Tuning an antibody against a bacterial DUF4926 protein

The target was a bacterial DUF4926 domain-containing protein, or possibly one domain of it: MKYSLLEVVKLQQDLPDFNLQQGDIGAIVEVYSNPYEAYEVEFCDTKGKTISLLTLKPEQLMPFLDT

The starting binder was an antibody Fv with a heavy chain (HC) and a light chain (LC): VH: EVQLVESGGGLVQPGRSLRLSCAASGFDTQKVSMHWVRQAPGKGLEWVSGIFLIRGSIGYADSVKGRFIISRDNAKNSLHLQMNSLRVEDTALYYCAKAPDLLEALLDLSSDYGLDVWGQGTTVTVSS VL: QSVLTQPPSVSGAPGQRVTISCTGSSSFNLEDDYVHWYQQLPGTAPKLLIYDDSKRPSGVPDRFSGSKSGTSASLAITGLQAEDEADYYCQSFDDSLNANVFGGGTRLTVL

The site combined strand residues, including L6, V8, I25, A27 and C44, with loops carrying T46, K47 and G48 as well as F64 and L65. Binder residues here are labelled HC or LC, unlabelled ones belong to the target, and numbering runs sequentially along each chain. All structures, and all gains, losses or ties in binding, were computed rather than measured.

At the start, HC L102, L103, L106 and L107 in CDR-H3 covered hydrophobic parts of the site. HC I54 and R55 in CDR-H2 leaned on T46, and LC D33 formed a salt bridge with K47. Each mutant was built on the current lead, the best design up to that point.

With HC L102I/A105V, binding was expected to increase greatly over the starting design. HC L102 had rested against F64, whereas isoleucine reached V8 and I25 as well. HC V105 brushed C44 and G48, where alanine had made no lasting contact. Elsewhere, HC R55 gained a salt bridge to D24 and a hydrogen bond to the N19 backbone. A better fit to the hydrophobic patch probably helped, though neither mutation was tested alone. This mutant became the current lead.

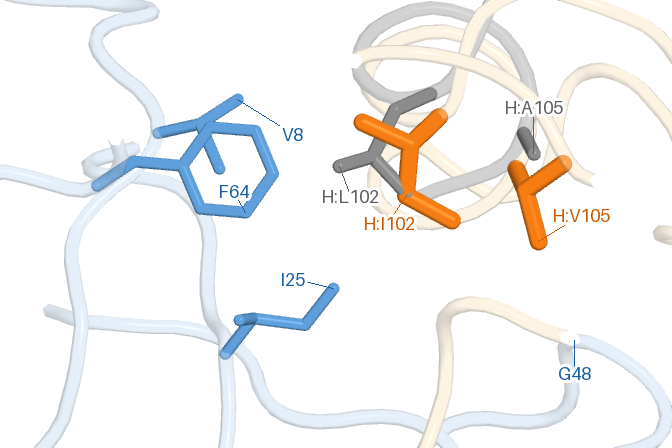
HC L102I/A105V, with old side chains in gray, new ones in orange, and target V8, I25, G48 and F64 in blue. These views use one predicted model apiece and draw its polar contacts as dashes; the text counts only contacts that most of the models share.

All told, HC R55K/V105H/Y113T with LC D95R was predicted to bind far more weakly. In the lead, HC R55 and LC D95 had formed salt bridges with D24 and K47 respectively, and HC Y113 had hydrogen-bonded to the T46 backbone. The mutant could not be placed reliably on the target. Putting a positive charge beside K47 was one plausible cause among several.

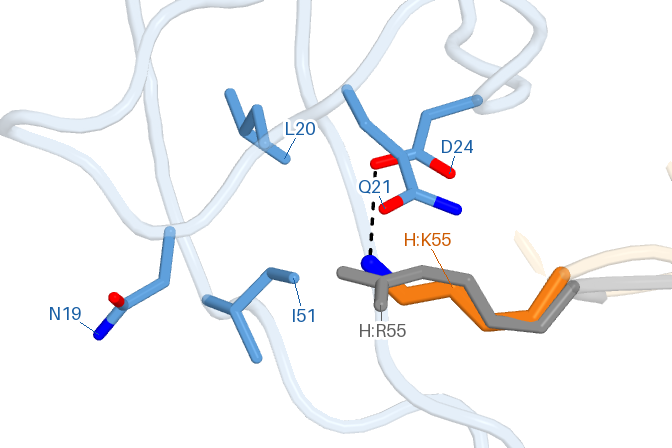
HC R55K near target N19, Q21 and D24.

If HC I102F was made, the antibody was expected to bind much worse. The isoleucine had nestled among V8, I25 and F64, and with phenylalanine no dependable binding arrangement emerged. This single mutation showed that hydrophobicity alone was insufficient here, probably because the rigid ring was too bulky for the space.

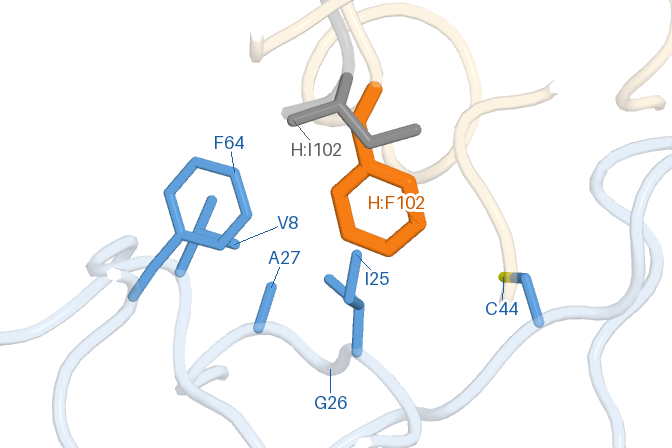
HC I102F among target V8, I25, A27 and F64.

Where HC I54N was paired with LC D33W, predicted affinity fell sharply. HC I54 had packed against I25 and T46, while asparagine only skimmed G23, D24 and I25. LC W33 lay against K47 but could not replace the salt bridge. The antibody shifted, gaining T46 contacts through HC V105 and D112 while losing hydrogen bonds from HC R55 and Y113. Either mutation could have driven the decline.

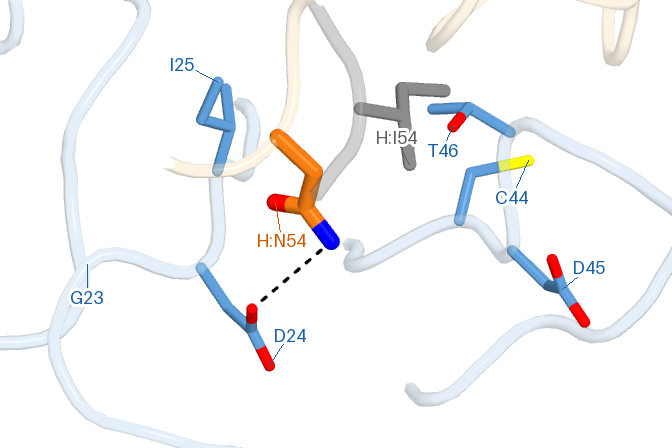
HC I54N beside target G23, D24, I25 and T46.

What HC K31R/I54L did, basically, was boost predicted binding, and both mutations were carried forward. In CDR-H1, HC R31 traded the lysine's packing against L65 for light contact with V8 and F64. HC L54 still met T46, but both it and HC I102 lost their packing with I25. These thinner contacts did not explain the gain.

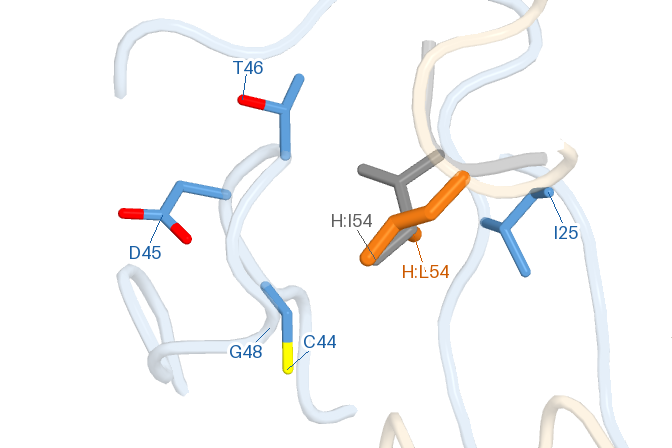
HC I54L beside target I25, C44 and T46.

On the next prediction, HC Q30R made binding about the same, so the lead stayed. Glutamine and arginine both lay against L65 from CDR-H1. Each has a hydrocarbon stretch that can meet a leucine, and the added charge found no evident partner.

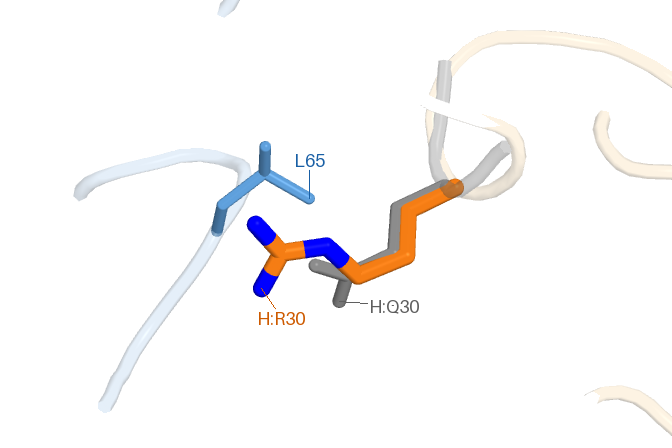
HC Q30R next to target L65.

Once HC L103G was introduced, binding was expected to decrease steeply. The leucine had covered L6 and V8, whereas glycine only grazed V8. Removing the side chain likely left this hydrophobic surface uncovered, and glycine's flexibility may also have loosened CDR-H3.

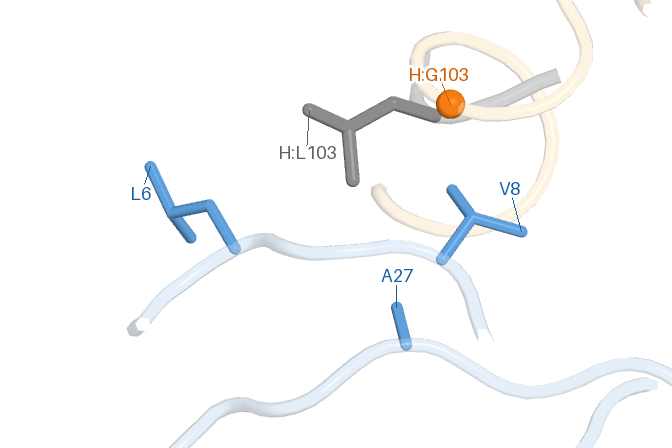
HC L103G with target L6, V8 and A27.

Taken together, HC V105S/L107Q bound more weakly in the model. HC S105 lost the valine's light touch on C44 and G48. HC L107 had been just within reach of L6, V29 and E42, and glutamine kept only a faint contact with L6. CDR-H2 gained packing around C44 and D45, but HC L106 let go of I25 and HC Y113 lost its hydrogen bond. Making these marginal positions polar may have unsettled the rest of the loop.

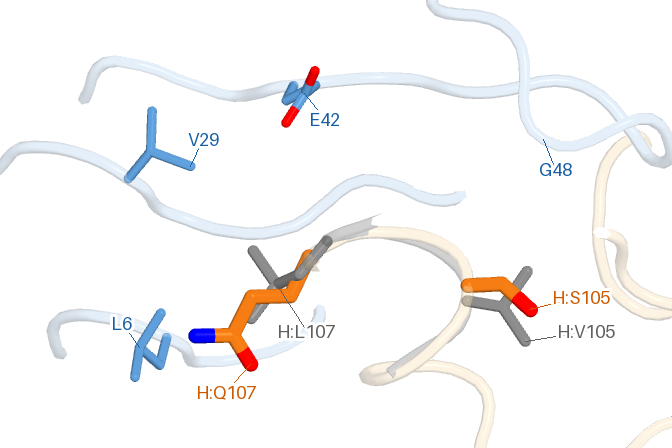
HC V105S/L107Q with target L6, V29, E42 and G48.

With HC L54A/Y113A in place, the antibody was predicted to bind far worse. HC A54 scarcely reached T46, and HC A113 gave up both the hydrogen bond to the T46 backbone and the packing against K47. HC I102 also lost F64, and new contacts with Q21 and K47 from other residues apparently did not compensate. Trimming both side chains probably removed too much support from the T46 loop.

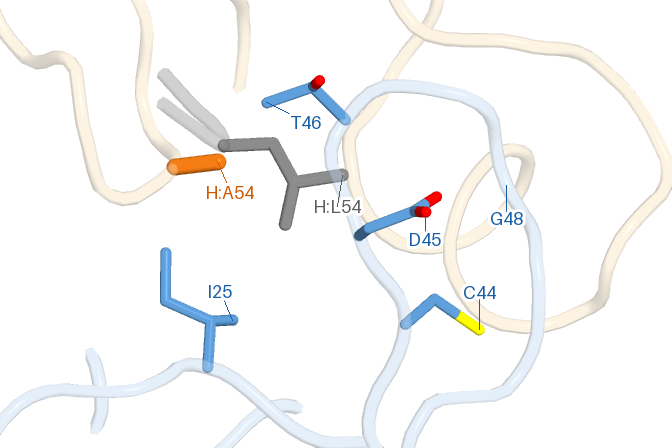
HC L54A near target I25, C44 and T46.

Where HC D112P was made, modelled affinity climbed, and the mutant became the current lead. The aspartate in CDR-H3 had made no consistent contact, while proline settled against K47 and G48. Its ring supplied a compact nonpolar surface, and its restricted backbone may also have held the loop in a suitable shape.

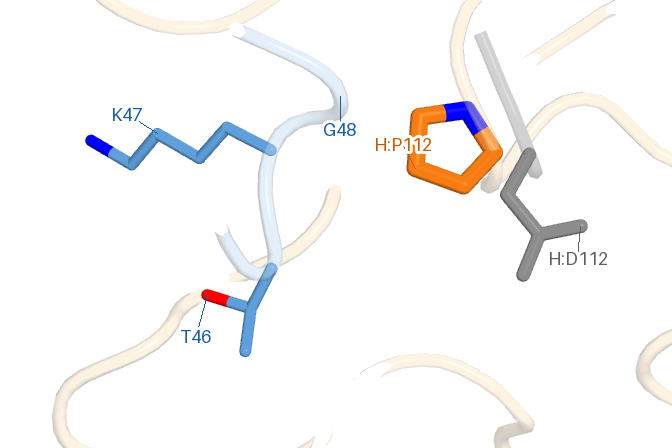
HC D112P beside target T46, K47 and G48.

What HC L53F/L103V did was greatly reduce predicted binding. In the lead, HC L53 in CDR-H2 had brushed I25 and HC L103 had covered L6 and V8. The mutant gave no trustworthy complex to inspect. Valine may have been too short, in keeping with the glycine result, but crowding by the phenylalanine was also possible.

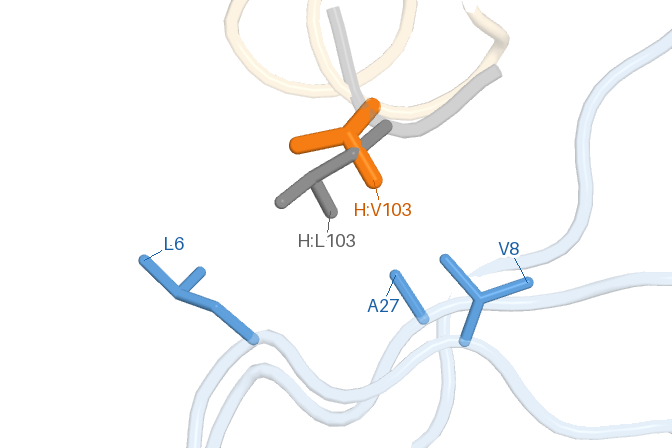
HC L103V with target L6, V8 and A27.

According to the prediction, HC D28W/V105L/L107F/Y113S made binding much weaker, and the antibody's placement was uncertain. HC D28 had lightly touched L65, HC V105 had grazed C44 and G48, and HC L107 had rested on L6. Enlarging all three while removing the tyrosine that held T46 left no way to assign blame.

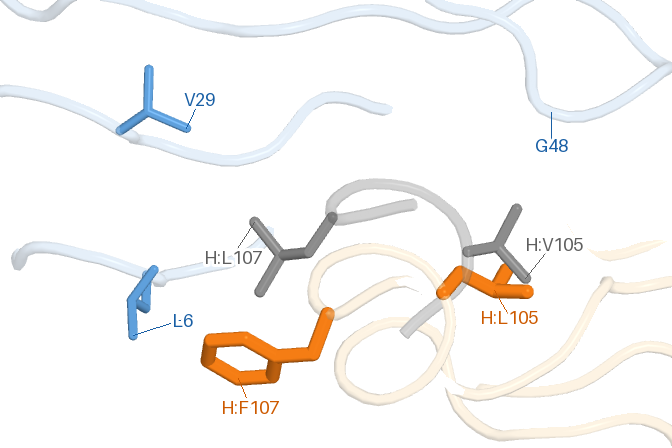
HC V105L/L107F, laid onto the earlier design's pose, with target L6, V29 and G48.

Once HC G56D was combined with LC D33S, binding was expected to stay about level, and the lead was kept. HC position 56 made no stable contact either way. LC S33 lost the salt bridge to K47, and HC R55 parted from N19 and D24, while HC L54 gained C44. Those polar contacts therefore seemed dispensable, unless other changes offset their loss.

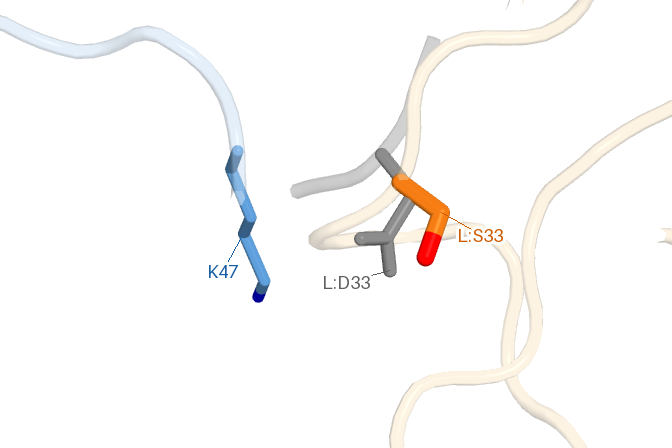
LC D33S next to target K47.

Overall, HC Q30R/D108G/L115I with LC Y34D was predicted to bind more strongly, and it became the current lead. HC D108 had sat close to the similarly negative E42, and glycine removed that pairing without adding a contact. HC R30 still lay against L65, while HC position 115 and LC position 34 had no steady contacts before or after. HC R55 again lost N19 and D24. Since HC Q30R had been neutral earlier, relief of charge repulsion was a reasonable explanation, though no mutant isolated it.

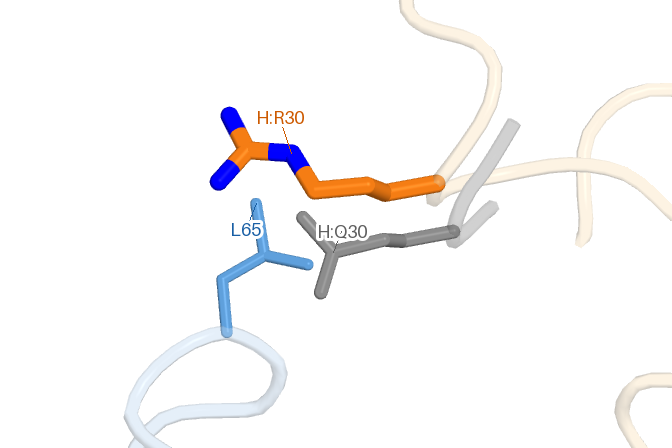
HC Q30R beside target L65.

If HC S33N and LC D33N were both made, the antibody was expected to bind about equally well, so neither was kept. HC position 33 remained without a steady partner. LC N33 replaced the salt bridge to K47 with a hydrogen bond, which may have sufficed, and HC R55 picked up N19, Q21 and D24 with no net benefit.

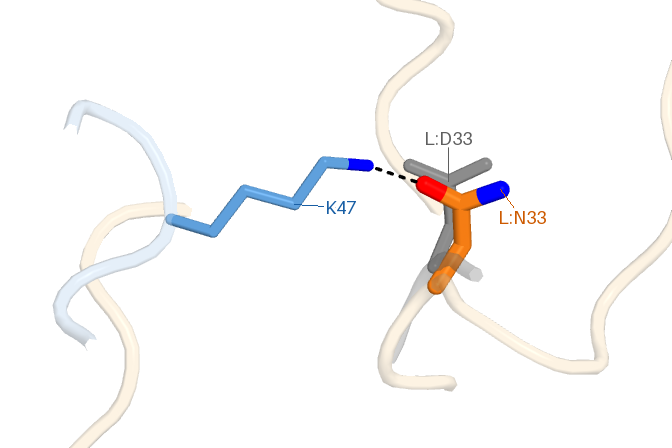
LC D33N next to target K47.

The best design carried HC Q30R/K31R/I54L/L102I/A105V/D108G/D112P/L115I and LC Y34D. It had a confidently modelled interface and was predicted to bind far better than the start.

Its sequence was: VH: EVQLVESGGGLVQPGRSLRLSCAASGFDTRRVSMHWVRQAPGKGLEWVSGIFLLRGSIGYADSVKGRFIISRDNAKNSLHLQMNSLRVEDTALYYCAKAPDILEVLLGLSSPYGIDVWGQGTTVTVSS VL: QSVLTQPPSVSGAPGQRVTISCTGSSSFNLEDDDVHWYQQLPGTAPKLLIYDDSKRPSGVPDRFSGSKSGTSASLAITGLQAEDEADYYCQSFDDSLNANVFGGGTRLTVL

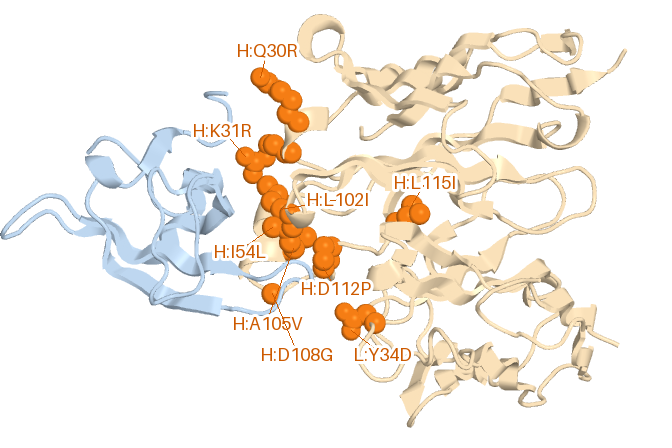
The final complex, with the target in pale blue, the binder in pale orange and side chains that differ from the start as orange spheres.

The predictions favored a well-fitted aliphatic core in CDR-H3: HC I102 against V8 and F64, HC L103 over L6 and V8, HC L107 on L6, and the never-mutated HC L106 across V8, I25, G26, A27 and C44. Around the T46 loop they favored proline at HC 112 and, on evidence from combined mutations, leucine at HC 54 and tyrosine at HC 113. LC D33 and D95 supplied acidic partners for K47, although small polar residues were tolerated at LC 33.

The clearest things to avoid were phenylalanine at HC 102 and glycine at HC 103. Less directly, the predictions argued against an acidic side chain near E42, a positive one facing K47, and polar or shortened replacements for the hydrophobic residues that covered the site.